# Designing a Helical Binder for a C-Type Lectin Domain

The target was a C-type lectin domain-containing protein from Percomorphaceae, a member of a family well known for recognizing sugars. The binder was a three-helix miniprotein of 94 residues. Each step below tested a change against the incumbent, the best design so far. Structures and outcomes alike were computed, and no experiment has confirmed them, so whether any of these designs really binds is unknown.

Target sequence: PAGWQKFSCSCYLLSERSGSWHSARKHCTDQGADLVVIDSPNEQNFIVSITQYKTWIGLSDIEQEGTWKWVDGTPLTLKYWAPHQPDNKWSTENCVMIRYGGIYWNDGKCEASCQWVCEKQL

Starting binder sequence: SYVEESLEPFREVSAEFVKILRSEGFPDLAAEARARQQRLEERFERRFRSLARSGLSADERDERMEALLEESGLELKRLNNAFRERAEARRAAQ

The predicted pose of the binder on its target:
């Protein structure tokens, strides 16, 4: 597909624009995809290779405050948090972005504006 | 510790990248990448330690910490991408 990059069993798209986590997710699902789920170190390394700025991934505590879940419903196991993250500084919805040169995870307000990566299984 | 927490993700991404190169049949590139990653890590460890021991205010330290994390991530990504490109070139030549 145009603009999509194949890796392993999935295709990935880095957005050309920025938006909230919710709007990012909607744009992915409108294309038959969802926000990226990072479930292996190999996948994390690939995602790092294509991102540079703050980038939403498919991880949040929206369904249950304080409990991180991927958009596909699986619980958080593999982690790449930046130092002192997640800090839950905001007691409302928290969403996860890739930050700090593209290799560290940080939590933030889901309304913040970031690029995003969509993932579509092949 | 502050310094160890700052370096942990750097080390994890570095180690996994080396494993990927090795598993794809490029043990020589993996060894070279590891050596380059180690030198980069030592440079950033020294800088994180210096920042941790600074007499800066908490706000100023946090600002510099974010900048240093940004720099470390960008440098590691550039390094790993250079090796990824070399591996792809070799694969295409087969």
């Amino acid at each position: 597909p145009a603009g999509w990059q194949k890796f392993s069993c999935s295709c990935y798209l880095l957005s050309e624009r920025s938006g909230s986590w919710h709007s990012a997710r909607k744009h992915c699902t409108d294309q038959g995809a969802d926000l990226v789920v990072i479930d292996s170190p190999n996948e994390q390394n690939f995602i790092v290779s294509i991102t540079q700025y703050k980038t939403w991934i498919g991880l949040s505590d929206i369904e249950q405050e304080g409990t991180w879940k991927w958009v596909d419903g699986t619980p958080l196991t593999l982690k790449y948090w930046a130092p002192h993250q997640p800090d839950n500084k905001w007691s409302t919805e928290n969403c996860v972005m890739i930050r700090y040169g593209g290799i560290y995870w940080n939590d933030g307000k889901c309304e913040a504006s970031c690029q995003w990566v969509c993932e579509k299984q092949l | 510790s502050y310094v160890e927490e700052s370096l942990e993700p750097f080390r994890e991404v570095s180690a996994e990248f080396v494993k990927i190169l090795r598993s794809e049949g490029f043990p020589d590139l993996a060894a070279e990448a590891r050596a380059r990653q180690q030198r980069l890590e030592e440079r950033f460890e020294r800088r994180f330690r210096s920042l941790a021991r600074s007499g800066l205010s908490a706000d100023e330290r946090d600002e510099r910490m974010e900048a240093l994390l940004e720099e470390s991530g960008l440098e590691l990504k550039r390094l790993n991408n250079a090796f990824r490109e070399r591996a792809e070139a070799r694969r295409a030549a087969q």

The site posed a mixed chemical problem. Target residues Tyr80, Pro83, Tyr100, Ile103 and Tyr104 offered nonpolar and aromatic surface. Nearby, target Asn42 and Asn45 asked for polar partners, target Arg99 carried a positive charge, and the loops around target Thr51 and Gly101 exposed backbone groups. A binder had to bury greasy surface without leaving polar groups unsatisfied. The starting design met this face with its first and third helices. Binder Leu69 sat among Pro83, Tyr100 and Tyr104, and binder Glu66 was modelled in a salt bridge with Arg99.

## Arg90 to Glu

With Arg90 changed to Glu, the binder plausibly bound the target about as the incumbent did, and the starting design stayed in place. Residue 90 lies late in the binder's third helix, and neither side chain made a steady contact with the target. Reversing a charge probably mattered little so far from the interface. Elsewhere, the model dropped hydrogen bonds from binder Glu70 to the backbone of target Tyr100 and Gly101, and added one from binder Asn81 to the backbone of target Ser49.

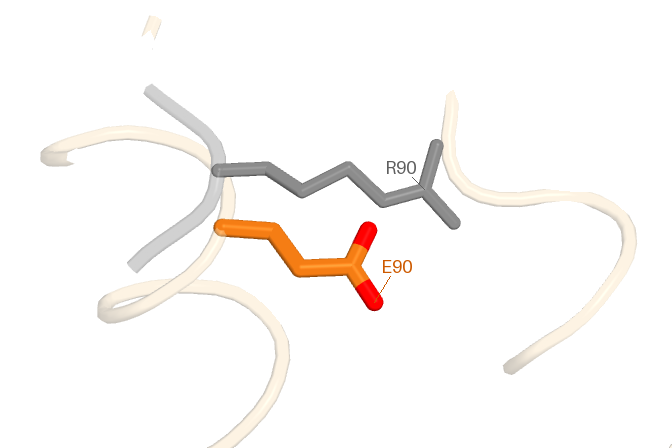
Arg90 to Glu on the binder, with the old side chain in gray and the new one in orange; no target residue is close enough to be drawn. These views use one predicted model apiece and draw its polar contacts as dashes; the description keeps to bonds found in a majority of the models.

## Glu12 to Met

Status of Glu12 to Met: predicted affinity improved over the incumbent, and the substitution was carried forward. On the binder's first helix, Glu12 had only grazed target Lys79 and Tyr80. Met12 rested firmly on Tyr80. A likely reason is that a nonpolar side chain suits an aromatic ring better than a charged one does. Binder Glu5 also gained contact with target Pro83 and the backbone of His84, while binder Glu70 lost its hydrogen bonds to the backbone of Tyr100 and Gly101.

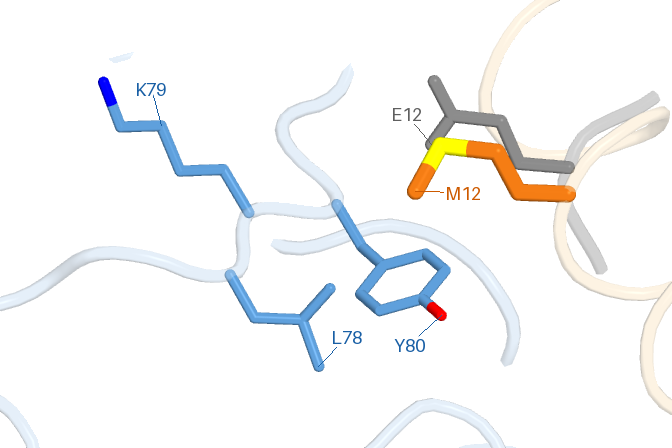
Glu12 to Met on the binder, near target residues Leu78, Lys79 and Tyr80.

## Glu16 to Asn

The binding outlook for Glu16 to Asn was likely neutral, so the Met12 design remained the incumbent. Residue 16 sits on the first helix, where Glu had lain against target Pro41, Asn42 and Asn45. Asn16 kept the contact with Pro41 and formed hydrogen bonds to that residue's backbone and to Asn42. The new polar contacts may have done no more than make up for the smaller contact area.

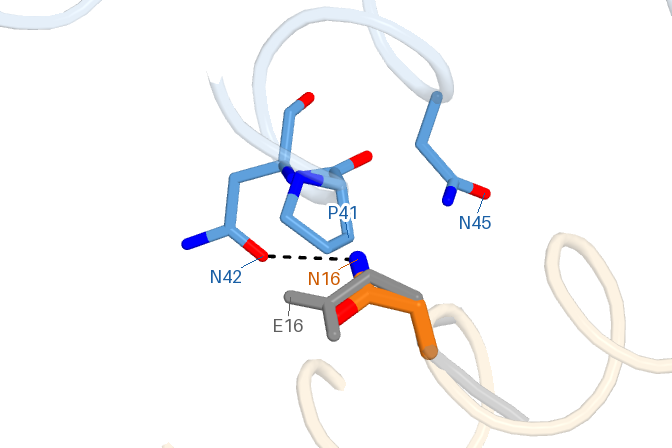
Glu16 to Asn on the binder, near target residues Pro41, Asn42 and Asn45.

## Leu69 to Trp

Binding to the target under Leu69 to Trp was predicted to be impaired, and the substitution was dropped. In the middle of the interface on the third helix, Leu69 nestled against target Pro83, Tyr100 and Tyr104. Trp69 touched all three and added target Ala82, yet the prediction still fell. The larger ring system may have been too bulky for this spot. Binder Glu5 also lost its hydrogen bond to the backbone of target His84.

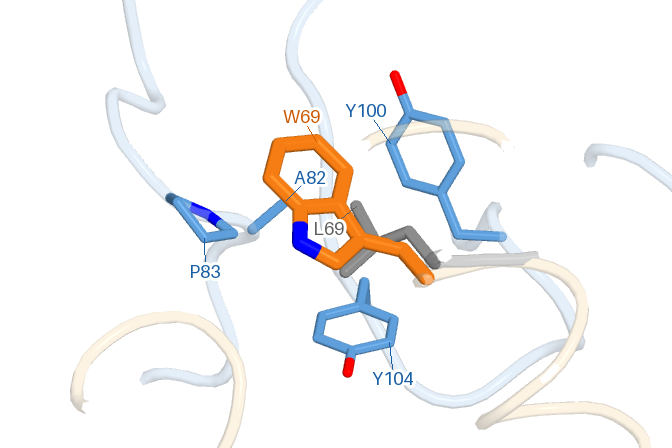
Leu69 to Trp on the binder, near target residues Ala82, Pro83, Tyr100 and Tyr104.

## Glu5 to Gly

The Glu5 to Gly variant was likely to bind the target about as well as the incumbent, which was kept. Near the start of the first helix, Glu5 had leaned on target Pro83 and hydrogen-bonded to the backbone of His84. Gly5, having no side chain, made only slight contact with target Trp81 and Pro83. The lost contacts apparently contributed little to the prediction.

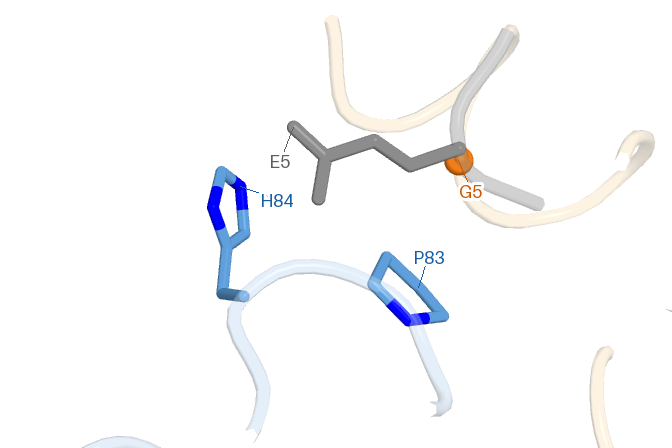
Glu5 to Gly on the binder, near target residues Pro83 and His84.

## Glu66 to Gln

With Gln in place of Glu66, the binder plausibly bound the target much as before, and the incumbent stood. Glu66, on the third helix, had both hydrogen-bonded to target Tyr100 and lain against it. Gln66 kept the packing but not the hydrogen bond. Gln is close to Glu in size but uncharged, so the negative charge was probably not essential here.

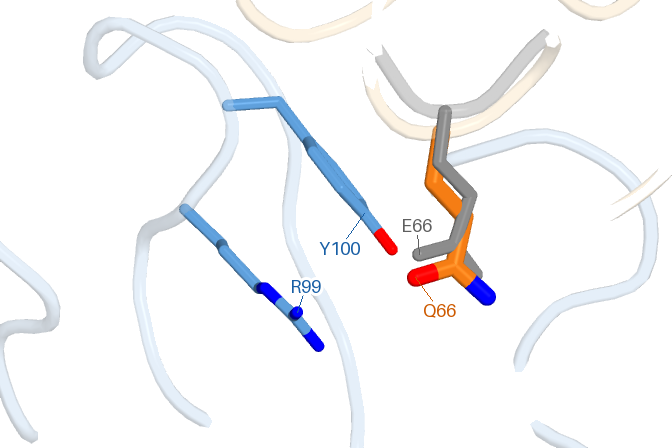
Glu66 to Gln on the binder, near target residues Arg99 and Tyr100.

## Glu5 to Asp

Status of Glu5 to Asp: predicted affinity was retained from the incumbent, which did not change. Asp keeps the negative charge of Glu on a shorter side chain. At this first-helix position it still rested on target Pro83 but lost the hydrogen bond to the backbone of His84. As with Gly at the same position, that hydrogen bond seemed dispensable.

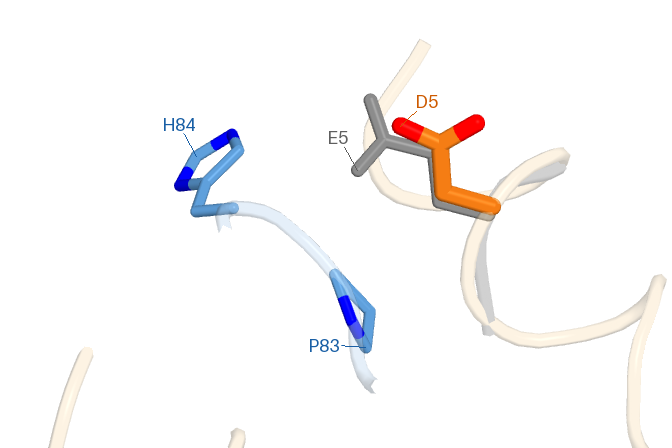
Glu5 to Asp on the binder, near target residues Pro83 and His84.

## Leu76 to Asp

The binding outlook for Leu76 to Asp was likely negative, and the incumbent kept Leu. Residue 76 lies on the third helix, where both the old and the new side chain only skimmed target Ile103. An acidic group beside a greasy one is a poor match, which may explain the decline. Binder Glu16 also lost its contact with target Asn45.

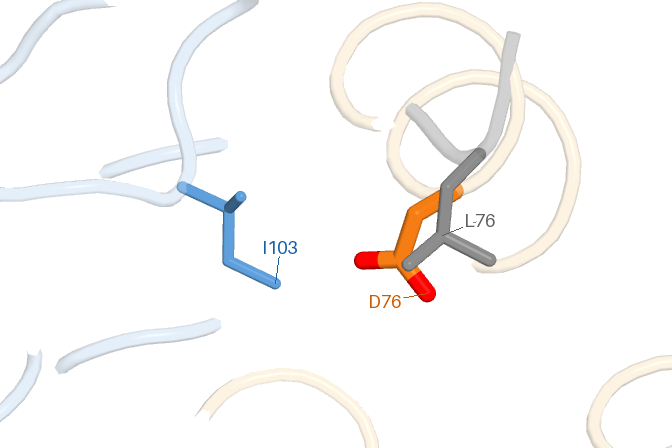
Leu76 to Asp on the binder, near target residue Ile103.

## Leu69 to Lys

Binding to the target under Leu69 to Lys was predicted to be severely impaired, and the substitution was rejected. Leu69 had lain among target Pro83, Tyr100 and Tyr104. With Lys there, the model did not settle on a reliable placement of the binder, so the new contacts cannot be compared with the old. The probable cause is a positive charge put into a largely nonpolar, aromatic setting.

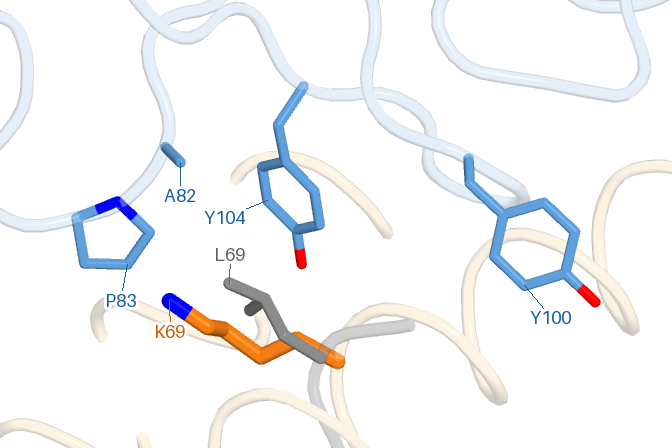
Leu69 to Lys on the binder, near target residues Ala82, Pro83, Tyr100 and Tyr104.

## Lys77 to His

The Lys77 to His variant was likely to bind the target less avidly than the incumbent, which therefore stayed. On the third helix, Lys77 had rested on target Val48 and hydrogen-bonded to the backbone of Thr51 and Gly101. His77 bonded to the backbone of Val48 instead and touched target Ser49. The shorter side chain probably could not reach both loops.

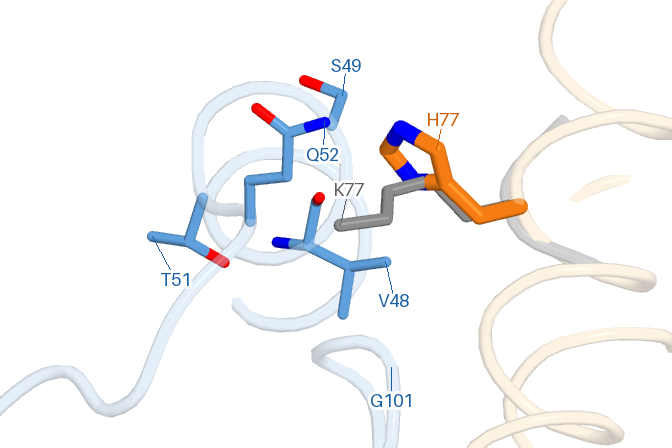
Lys77 to His on the binder, near target residues Val48, Ser49, Thr51, Gln52 and Gly101.

## Pro9 to Ser with Glu16 to Gly

With Pro9 changed to Ser and Glu16 to Gly, the binder plausibly bound the target worse, and neither substitution was kept. Both residues sit on the first helix. Pro9 had touched target Tyr80 and Tyr104; Ser9 kept Tyr104, lost Tyr80 and hydrogen-bonded to the backbone of Trp81. Glu16 had covered target Pro41, Asn42 and Asn45, which Gly16 merely brushed. Lost side-chain contact is a plausible cause, but the pair was tested together, so the blame cannot be divided.

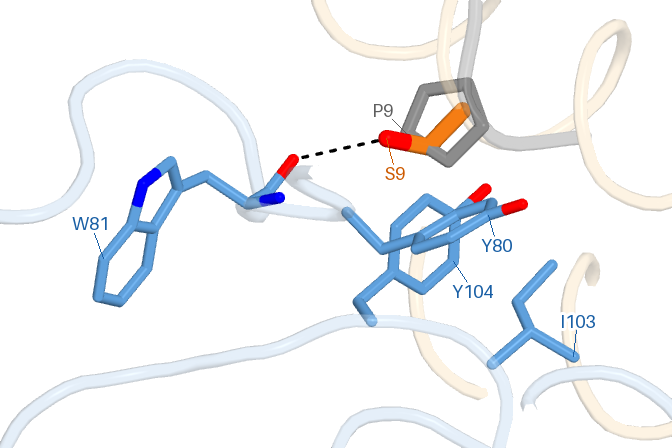
Pro9 to Ser on the binder, near target residues Tyr80, Trp81, Ile103 and Tyr104.

## Lys77 to Arg

Status of Lys77 to Arg: predicted affinity was retained from the incumbent, and Lys stayed. Arg77 still lay against target Val48, added Gln52, and kept the hydrogen bond to the backbone of Thr51 while losing the one to Gly101. Arg is long and positively charged, like Lys, which probably explains why it was tolerated where His was not.

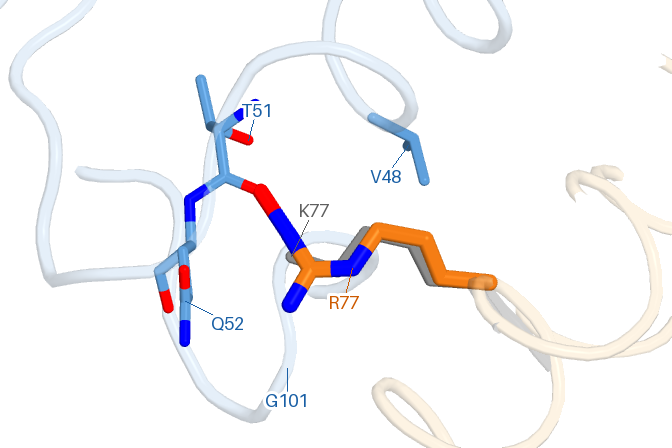
Lys77 to Arg on the binder, near target residues Val48, Thr51, Gln52 and Gly101.

## Asn80 to Leu

The binding outlook for Asn80 to Leu was likely positive, by a large margin, and Leu80 joined Met12 in the incumbent. Residue 80 is on the third helix, and both Asn and Leu made only faint contact with target Asn45. The gains appeared nearby: binder Leu76 now lay against target Ile103, and binder Arg84 touched Ser49 and hydrogen-bonded to the backbone of Asn45. Binder Phe10 lost its contact with Ile103, and Lys77 its bond to the backbone of Gly101. These shifts do not clearly account for so large an effect.

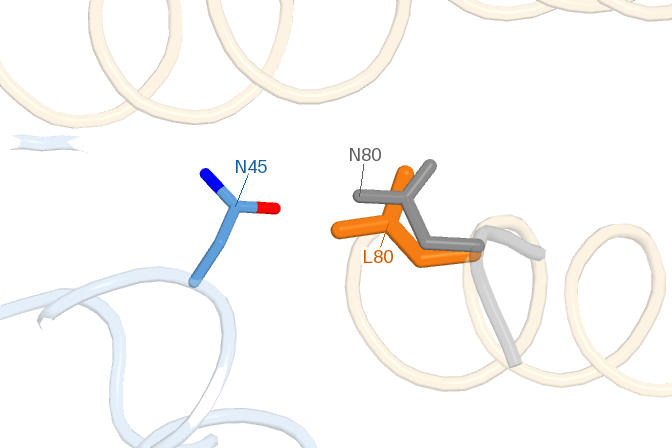
Asn80 to Leu on the binder, near target residue Asn45.

## Leu80 to Tyr

Binding to the target under Leu80 to Tyr was predicted to be severely impaired, and Leu80 was retained. Tyr80 of the binder did gain a direct contact, with target Ile103, and it also engaged binder Glu16. Meanwhile, binder Tyr2 and Glu5 both lost their hold on target Pro83. Tyr is much larger than Leu, so it may have disturbed the surrounding arrangement.

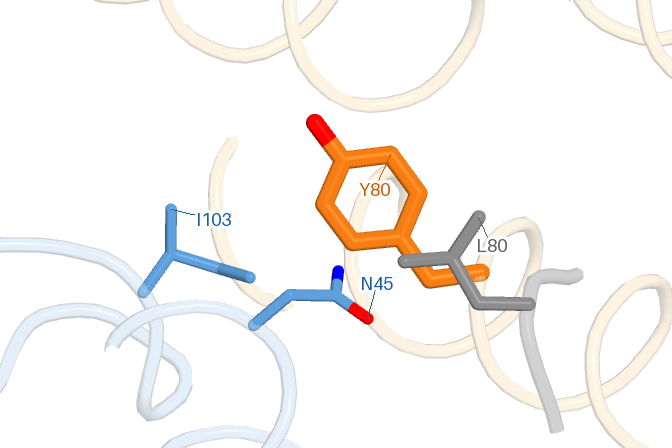
Leu80 to Tyr on the binder, near target residues Asn45 and Ile103.

## Glu66 to Tyr

The Glu66 to Tyr variant was likely to bind the target about as well as the incumbent, which was left unchanged. In this background Glu66 made a salt bridge with target Arg99, along with a hydrogen bond and packing to Tyr100. Tyr66 gave up the salt bridge, stayed against Tyr100, and hydrogen-bonded to target Gln85 and the backbone of Pro83. Contact with Tyr100 survived with Glu, Gln and Tyr alike, which may be why all three were tolerated.

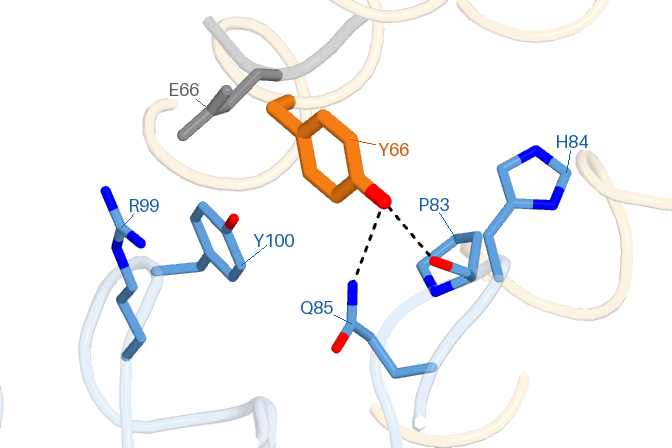
Glu66 to Tyr on the binder, near target residues Pro83, His84, Gln85, Arg99 and Tyr100.

## Glu5 to Gly, revisited

With Gly again replacing Glu5, now alongside Met12 and Leu80, the binder plausibly bound the target the same, and Glu5 stayed. The contacts with target Pro83 and the backbone of His84 vanished. Binder Tyr2 formed a hydrogen bond to His84, and binder Ser6 moved onto Pro83, though Ser6 lost its backbone hydrogen bond to Tyr104. Neighboring residues may have compensated for the missing side chain.

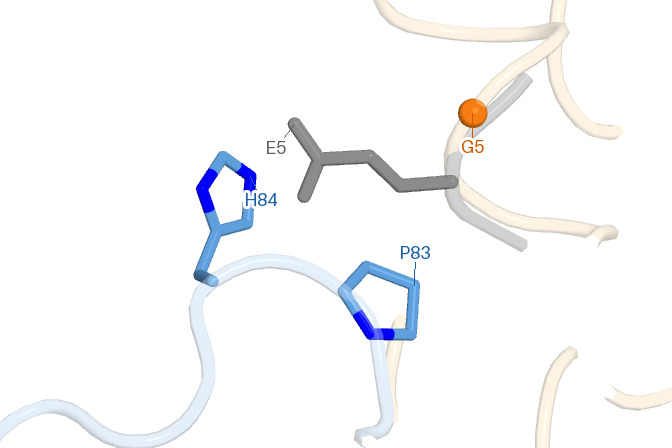
Glu5 to Gly on the binder, near target residues Pro83 and His84.

## Glu16 to Lys

Status of Glu16 to Lys: predicted affinity diminished sharply versus the incumbent, and the substitution was discarded. Lys16 held on to target Pro41 and Asn42 but lost Asn45, and binder Arg84 lost its hydrogen bond to the backbone of that same Asn45. Neutral Asn had been tolerated at this position, so the added positive charge is a more likely problem than the loss of the negative one.

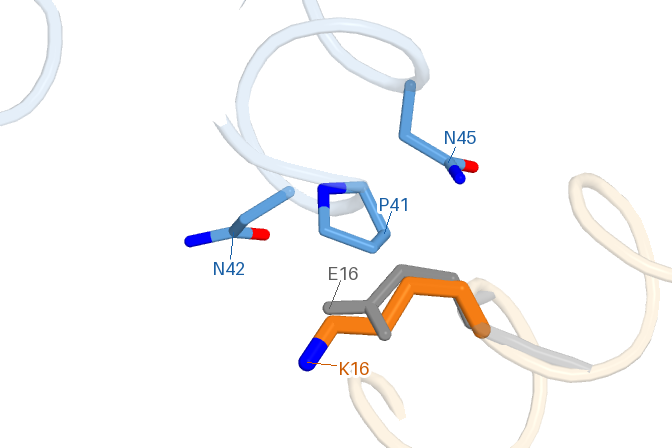
Glu16 to Lys on the binder, near target residues Pro41, Asn42 and Asn45.

## Glu16 to Asn with Phe48 to Gln

The binding outlook for Glu16 to Asn combined with Phe48 to Gln was likely positive, and both substitutions were carried forward. Asn16 hydrogen-bonded to target Asn42, Asn45 and the backbone of Pro41, while still resting on Pro41. Residue 48, on the second helix, had no steady target contact before or after. Asn16 alone had looked neutral in an earlier background, so the gain might have come from Gln48, the pairing or the changed background; the contacts do not settle it.

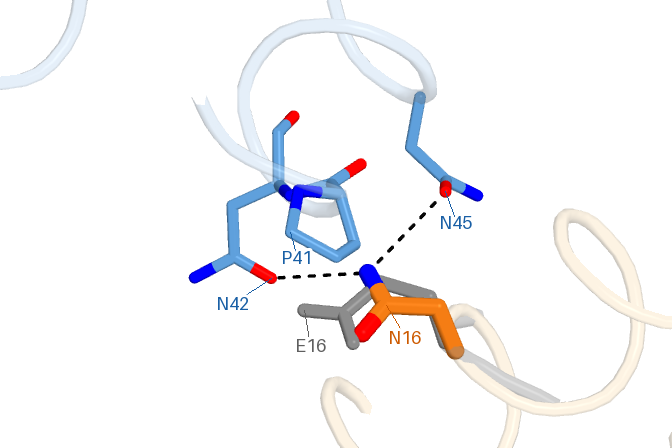
Glu16 to Asn on the binder, near target residues Pro41, Asn42 and Asn45.

## Phe10 to Gly

Binding to the target under Phe10 to Gly was predicted to be severely impaired, and Phe10 stayed. On the first helix, Phe10 had only lightly touched target Ile103 and Tyr104, and Gly10 barely met Ile103. Binder Asn16 also lost its hydrogen bonds to Asn45 and the backbone of Pro41. Losing a large nonpolar side chain was probably harmful, though such light contacts do not explain the size of the drop.

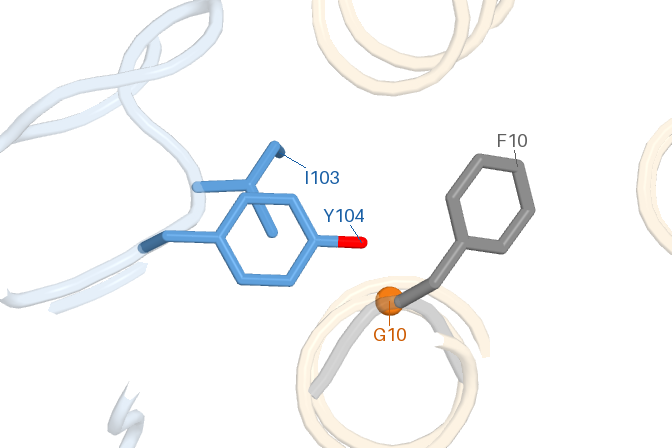
Phe10 to Gly on the binder, near target residues Ile103 and Tyr104.

## The final design

The best design carried four substitutions relative to the start: Glu12 to Met, Glu16 to Asn, Phe48 to Gln and Asn80 to Leu. It was predicted to bind far better than the starting design, with a confidently modelled interface.

Final binder sequence: SYVEESLEPFRMVSANFVKILRSEGFPDLAAEARARQQRLEERFERRQRSLARSGLSADERDERMEALLEESGLELKRLLNAFRERAEARRAAQ

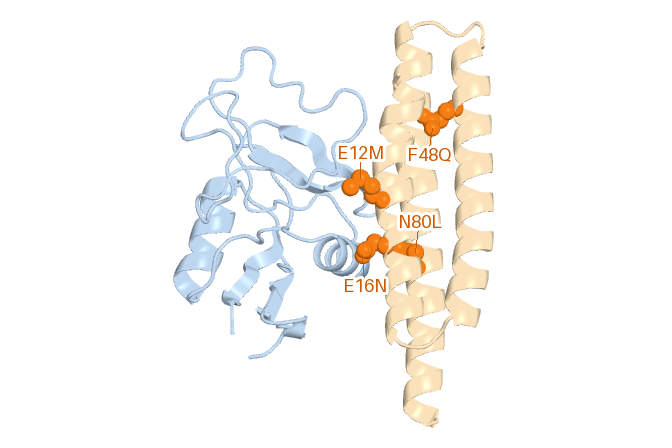
The whole final complex, with the target in pale blue, the binder in pale orange, and the side chains that differ from the start shown as orange spheres.

## What this target wants from a binder

The predictions favored two helices with different tasks. On the first, position 12 called for a nonpolar side chain against target Tyr80, and Met served better than Glu. Position 10 favored keeping Phe over Gly. Position 16, facing target Pro41, Asn42 and Asn45, accepted Glu or Asn, with Asn part of a predicted gain only alongside Gln48. Lys was strongly disfavored there. Gly16 and Ser9 appeared only together, in a weaker design, so neither can be judged alone.

On the third helix, position 69 was the most demanding contact with target Pro83, Tyr100 and Tyr104. It favored Leu, with Trp worse and Lys far worse. Position 76, near target Ile103, favored Leu over Asp. Position 77 favored a long, positively charged side chain, Lys or Arg, that could reach the target's loop backbone; His was weaker. Position 80 strongly favored Leu over both Asn and Tyr, for reasons the contacts leave partly open.

Other positions were forgiving. Position 66 accepted Glu, Gln or Tyr against target Tyr100, and position 5 accepted Glu, Asp or Gly despite its visible contacts. Position 90, away from the target, tolerated a charge reversal.

The broader lesson is that a contact's presence did not reveal its worth. The predictions favored medium-sized nonpolar side chains near the aromatic and aliphatic surface, and polar or suitably charged ones where they could meet target asparagines or backbone. They advised against placing charge in the nonpolar center, or extra bulk at positions 69 and 80, even when the larger side chain gained a contact.